# Substitutions in a minibinder against a bacterial YjbQ family protein

The surface covered by this 73-residue minibinder comprised one face of a helix, the turn and strand that follow it, and a neighbouring loop of the target, a bacterial YjbQ family protein. Everything said here about structures and binding was derived from computational prediction, not measurement.

Target sequence: MKITFMTTKHETLSLRTSGEFQFLDITDDALKLVARSGIKNGLLNVQTLHTTAAIIVNENEPLLLDDFRKHLEELCSKEKDYKHDDFSVRTVNMCDGECANGHAHCKAAHLAANAVLNVLHGKLQLGTWQRILFVELDRARDRKVQLLVLGE

Starting binder sequence: QFDFSDEFEAEMRQLLKESGLDAEFEALVNSNGQATEAEYEALYEKYKAQNGAKNPTDAGNIKAFLYGAYEQQ

Here is the predicted structure of the unmutated complex.
Amino acid sequence: MKITFMTTKHETLSLRTSGEFQFLDITDDALKLVARSGIKNGLLNVQTLHTTAAIIVNENEPLLLDDFRKHLEELCSKEKDYKHDDFSVRTVNMCDGECANGHAHCKAAHLAANAVLNVLHGKLQLGTWQRILFVELDRARDRKVQLLVLGE
Amino acid sequence: QFDFSDEFEAEMRQLLKESGLDAEFEALVNSNGQATEAEYEALYEKYKAQNGAKNPTDAGNIKAFLYGAYEQQ
Repeated sequence: MKITFMTTKHETLSLRTSGEFQFLDITDDALKLVARSGIKNGLLNVQTLHTTAAIIVNENEPLLLDDFRKHLEELCSKEKDYKHDDFSVRTVNMCDGECANGHAHCKAAHLAANAVLNVLHGKLQLGTWQRILFVELDRARDRKVQLLVLGE
Repeated sequence: QFDFSDEFEAEMRQLLKESGLDAEFEALVNSNGQATEAEYEALYEKYKAQNGAKNPTDAGNIKAFLYGAYEQQ
């Protein structure tokens, strides 16, 4: 009979974004956590805590990123009217100094708040061109990303 | 003795060997804790220069391994 203990390791990244549609490659941070965890087989979850940001796994190629910006802007233009941004009507979750960000919420809804990736043989499993990208959809902000690896 | 899994460590050592950098790594690890952060960083930069464009994941893993080795000495 084999007895194996599941363990977890986690890290919170503090990121400083420079503006709307910044893509930050956080793959090396994930590789570092997985490597130092000592976990051979398991899962990594990468998760943003923000409703105007996203996590994607895709190619970090500058022209492709321009295509993503164009596509998301076509879906959820910053220039459209959003009921969330009508500060004369909205009462729920209002804060002083609210900025119009309905477009960013809507763009985030087409993406994901997290990614789950396999860990096998002590290594995070990534295809040749896969990078873990944090996507800023609103404006320059301080952001948090949680990394958690669970396994044996 | 490192916090890395045995499988991860064995693979990182093999990558360094394939790049001709294993002797330099062993000199740092066998320095009785005297190797500097800059020496480990320089070794990483040599690996990255040879391999980073064609396999960025291997370079990222080597980075984690080398900086971790420094931190654990």

At the outset, binder F4, F8, T57, A64 and E71 met the target helix at L31, K32, A35 and R36. Binder S5 lay against target G38 and K40, while binder E7, F8 and E11 reached H121 and K123 in the target loop. Each step was compared with the parent sequence, the best design up to that point.

## Step 1: G68V

Binder G68, in helix 4, had no stable contact with the target. Valine increased predicted affinity and was carried forward. It packed against target K32 and R36, probably covering the nonpolar stems of these long side chains, and may also have steadied a helix that glycine left flexible. Elsewhere, binder D3 gained a backbone hydrogen bond with target G38, binder P56 reached target T128 and binder A64 reached target L31, while binder F4 lost target R36.

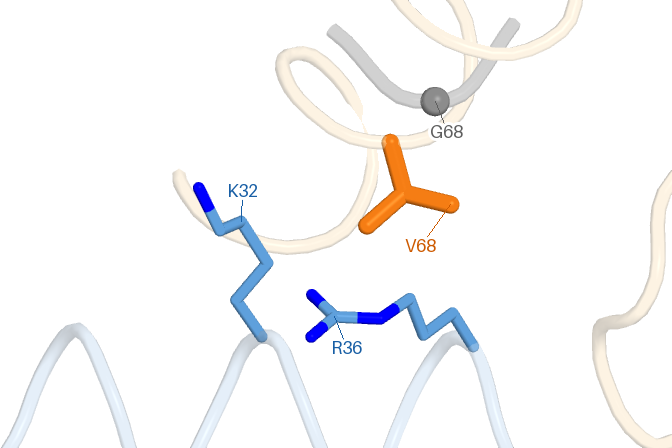
G68V beside target K32 and R36, with the old side chain in gray, the new one in orange and target residues in blue. Here and below, any dashes link polar atoms that lie close in one sampled model; the text counts only contacts that most of the models share.

## Step 2: F4M + P56D

In the binder, F4 rested on target A35 from the N-terminal loop, and P56 on target T128 from helix 4. Predicted affinity fell sharply, and the parent sequence was retained. The methionine only grazed target A35 and G38, and the aspartate lay against target W129. Binder D3 and S5 lost target G38, and binder V68 lost target K32. Removing either ring could have loosened the fit.

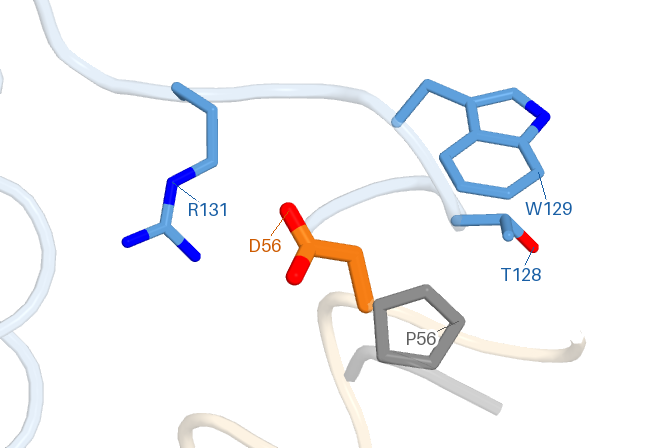
P56D with target T128, W129 and R131.

## Step 3: F4I + D58Y

Binder F4 contacted target A35, whereas binder D58, in helix 4, had no lasting target contact. The pair caused a large decrease in predicted affinity and was discarded. No reliable binding mode emerged. A branched isoleucine may substitute poorly for a flat ring, but the tyrosine could equally have been responsible.

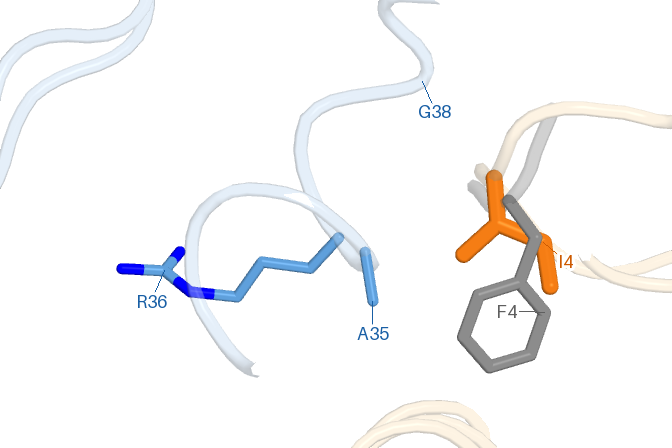
F4I with target A35, R36 and G38.

## Step 4: A64Y

The methyl group of binder A64, in helix 4, sat against target L31 and K32. With tyrosine, predicted affinity dropped steeply, and alanine was kept. The variant could not be placed on the target with confidence, plausibly because the two helices approached too closely to admit a ring.

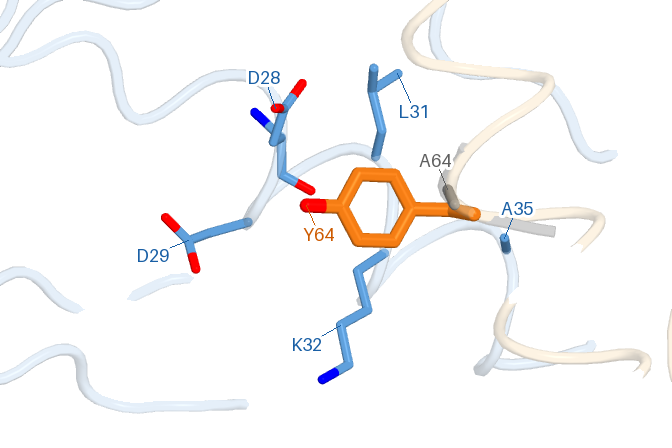
A64Y with target D28, D29, L31, K32 and A35.

## Step 5: E7Q + F8T

In binder helix 1, E7 touched target H121, and F8 spanned target A35, G122 and K123. A large decrease in predicted affinity followed, so neither substitution was adopted. The binder shifted: Q7 stayed on target H121, while T8 hydrogen-bonded to that residue's backbone and packed on target K123. Binder S5 moved from target G38 and K40 to H121, and binder D3 lost its backbone hydrogen bond. The new polar contacts may have been poor compensation for the ring, although the two substitutions were not separated.

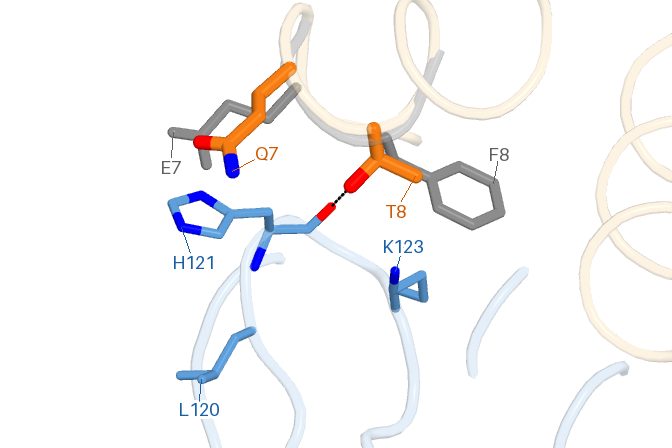
E7Q + F8T with target L120, H121 and K123, the earlier binder superposed on the new pose.

## Step 6: S5K + A64S

Binder S5 lay against target G38 and K40, and binder A64 against target L31 and K32. The variant was set aside after a steep decrease in predicted affinity. Binder K5 found no steady partner, while binder S64 touched target L31 and hydrogen-bonded to the backbone of target K32. The pose shifted, with binder F4 and F8 leaving target A35 and binder T57 engaging target L126 and G127. Repulsion near target K40, or a hydroxyl in a snug nonpolar site, could have contributed.

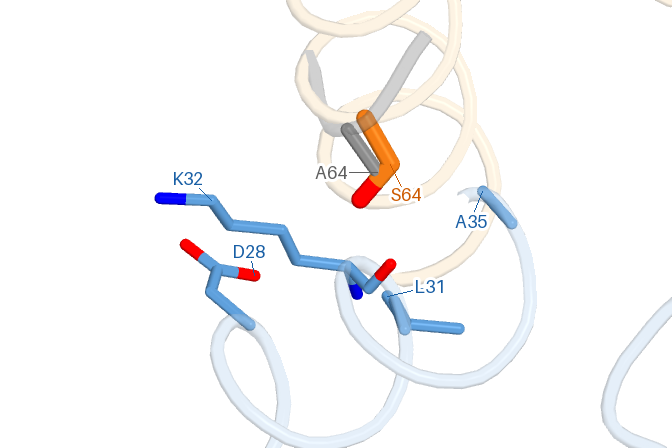
A64S with target D28, L31, K32 and A35.

## Step 7: E11F

Binder E11, in helix 1, packed against target K123 and formed a salt bridge with it. Phenylalanine greatly decreased predicted affinity and was not kept. The ring contacted target H121 and K123, and binder T57 gained a hydrogen bond to the backbone of target G127. These additions apparently could not replace the charge pairing.

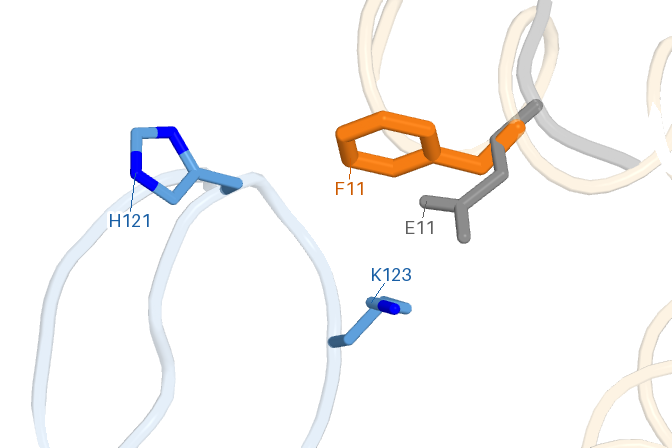
E11F with target H121 and K123.

## Step 8: V68W

Binder V68 lay on target K32 and R36. Predicted affinity was far lower with tryptophan, so valine stayed. The bound arrangement became uncertain, suggesting that a space which accommodated valine was too shallow for an indole.

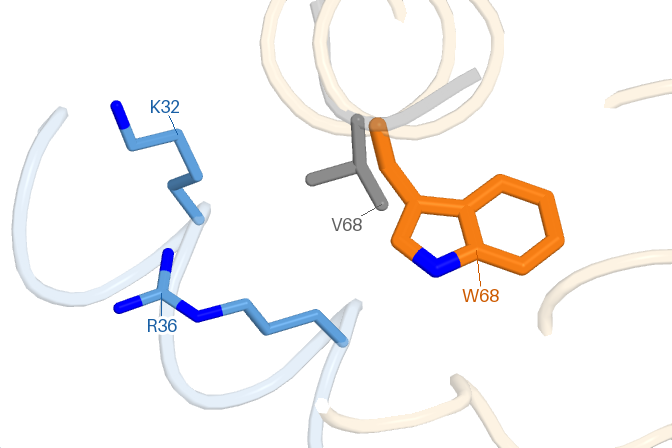
V68W with target K32 and R36, the variant superposed on the parent pose.

## Step 9: E39D

Binder E39, in helix 3, made no persistent contact with the target. Shortening it to aspartate increased predicted affinity, and the substitution entered the parent sequence. The aspartate had no stable target partner either, so the contacts did not explain the gain.

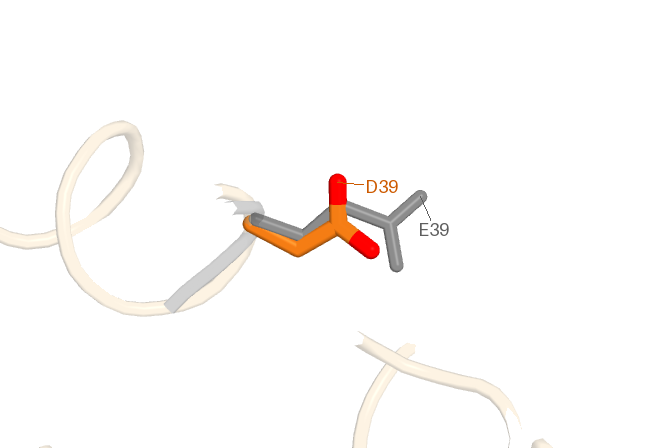
E39D, with no target residue near enough to draw.

## Step 10: N61Y

Binder N61, in helix 4, only brushed target L31 and K123. Predicted affinity decreased with tyrosine, leaving the parent sequence in place. The ring nevertheless packed against both residues, and the tyrosine hydrogen-bonded to the backbone of target L124. The contacts alone did not account for the loss.

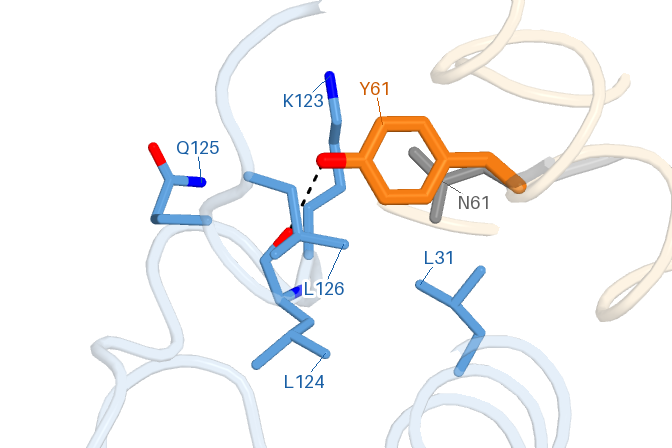
N61Y with target L31, K123, L124, Q125 and L126.

## Step 11: M12F + A64K

Binder M12, in helix 1, had no steady target contact, while binder A64 adjoined target L31 and K32. Together the substitutions sharply decreased predicted affinity, and both were dropped. No dependable pose was obtained. A long, positive side chain beside target K32 was a plausible cause, consistent with earlier results at position 64, but the phenylalanine might also have disturbed the binder's fold.

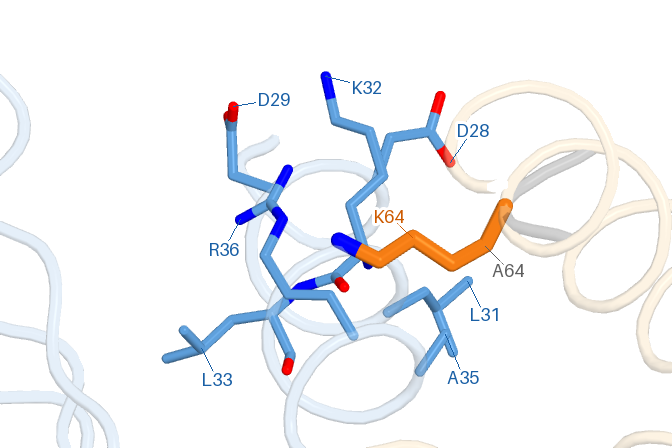
A64K with target D28, L31, K32, A35 and R36, the variant superposed on the parent pose.

## Step 12: T57L + V68W

In binder helix 4, T57 skimmed target L126, G127 and T128, and V68 contacted target K32 and R36. Predicted affinity decreased greatly, and the parent sequence stood. The binder's placement was unresolved. Because V68W alone had behaved similarly, the effect of the leucine could not be judged.

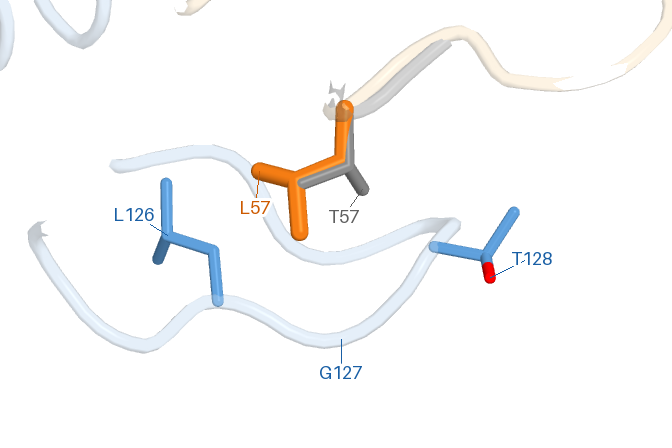
T57L with target L126, G127 and T128, the variant superposed on the parent pose.

## Step 13: S5A + A53E

Binder S5 touched target G38 and K40, whereas binder A53, in helix 3, had no regular target partner. Predicted affinity increased, and both substitutions were carried forward. The alanine preserved both contacts, and the glutamate made no lasting ones. A methyl group may have suited the close approach to target G38, or the added negative charge the lysine-rich site, but neither was tested alone.

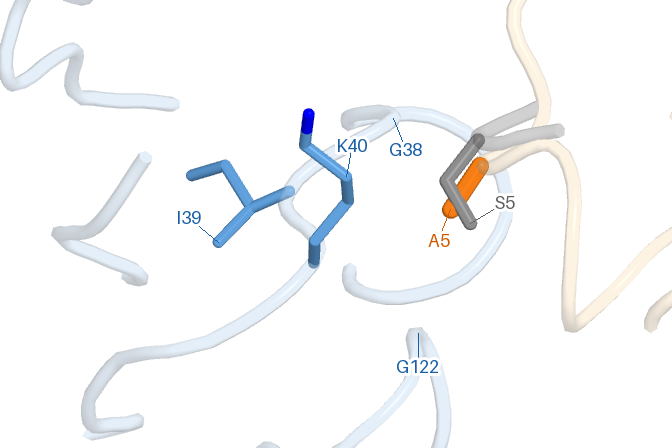
S5A with target G38, I39, K40 and G122.

## Step 14: Q34K

Binder Q34 occupied a loop with no stable target contact. Lysine left predicted affinity essentially unchanged and was not adopted. It did not engage the target either, consistent with a position outside the interface.

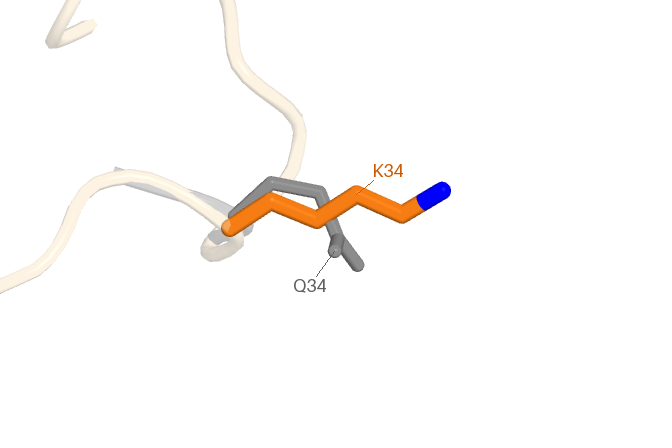
Q34K, with no target residue within drawing range.

## Step 15: F8E

Binder F8 linked A35 on the target helix with G122 and K123 in the target loop. Glutamate produced a large decrease in predicted affinity, and phenylalanine was retained. No convincing complex was modelled. Together with step 5, this suggested that the position needed a broad nonpolar surface, despite the nearby lysine.

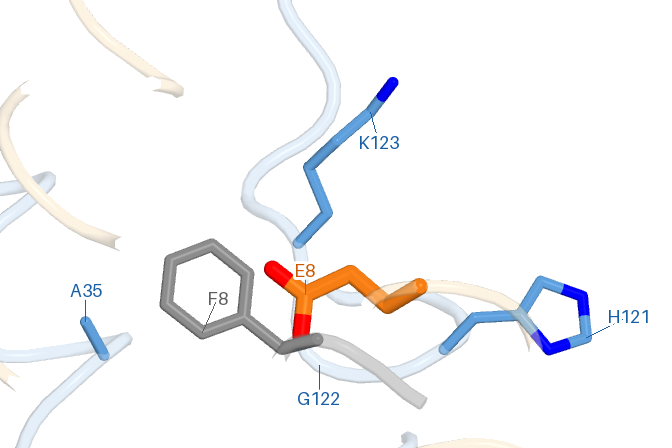
F8E with target A35, H121, G122 and K123.

## Step 16: N61Y + Y67E

In binder helix 4, N61 lightly touched target L31 and K123, and Y67 lay on target K32. Predicted affinity was about the same, so the parent sequence was kept. Binder Y61 packed on target L31, K123 and L124 and hydrogen-bonded to the backbone of target L124 and L126, while binder E67 formed a salt bridge with target K32. Binder P56 and T57 also gained contacts with the target loop. The salt bridge may have offset the cost of N61Y seen in step 10, although the parent sequence had since changed.

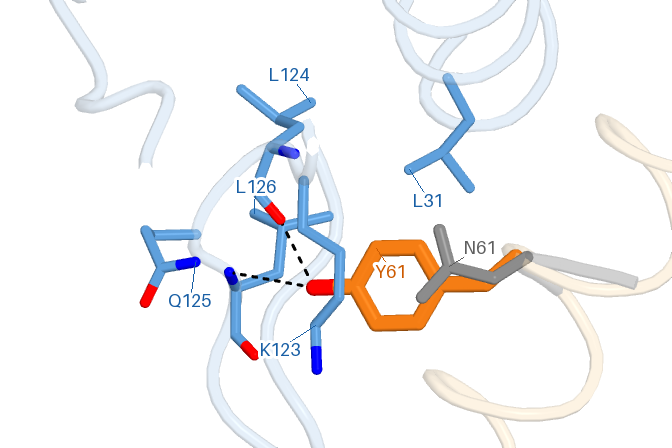
N61Y with target L31, K123, L124, Q125 and L126.

## Step 17: E18Q

Binder E18, in helix 1, had no sustained target contact. Glutamine made no appreciable difference to predicted affinity and was not carried forward. It too lacked a target partner, so the charge there appeared dispensable.

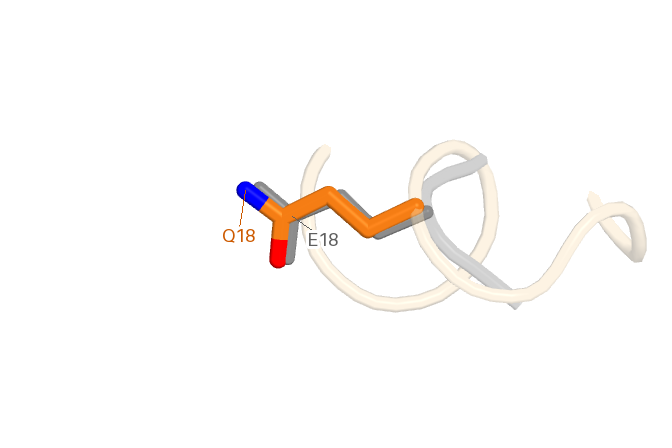
E18Q, with no target residue close enough to show.

## The design carrying S5A + E39D + A53E + G68V

The best design overall came from step 13. Its interface was modelled with confidence, and its predicted affinity was far above that of the starting binder.

Final binder sequence: QFDFADEFEAEMRQLLKESGLDAEFEALVNSNGQATEADYEALYEKYKAQNGEKNPTDAGNIKAFLYVAYEQQ

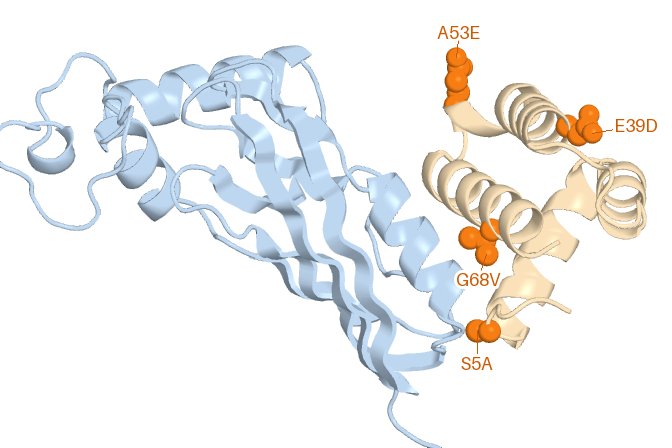
The final complex, with the target in pale blue, the binder in pale orange and side chains that differ from the start as orange spheres.

## What the predictions favored on this surface

Along the target helix, the predictions favored compact nonpolar side chains: alanine at binder position 64, against target L31 and K32, and valine at binder position 68, against target K32 and R36. Binder Y67 also covered target K32. Salt bridges flanked this patch, joining binder K63 to target D28 and binder E71 to target R36, although neither was tested by substitution.

At the target loop, the predictions favored phenylalanine at binder position 8, reaching from target A35 to K123, and glutamate at binder position 11, paired with target K123. Binder E7 hydrogen-bonded to target H121. Phenylalanine at binder position 4, a small residue at 5 and proline at 56 were also preferred, but that evidence came only from paired substitutions.

The predictions disfavored bulky rings at binder positions 64 and 68, polar replacements for binder F8 and loss of the charge on binder E11. Extra packing or hydrogen bonds did not by themselves increase predicted affinity.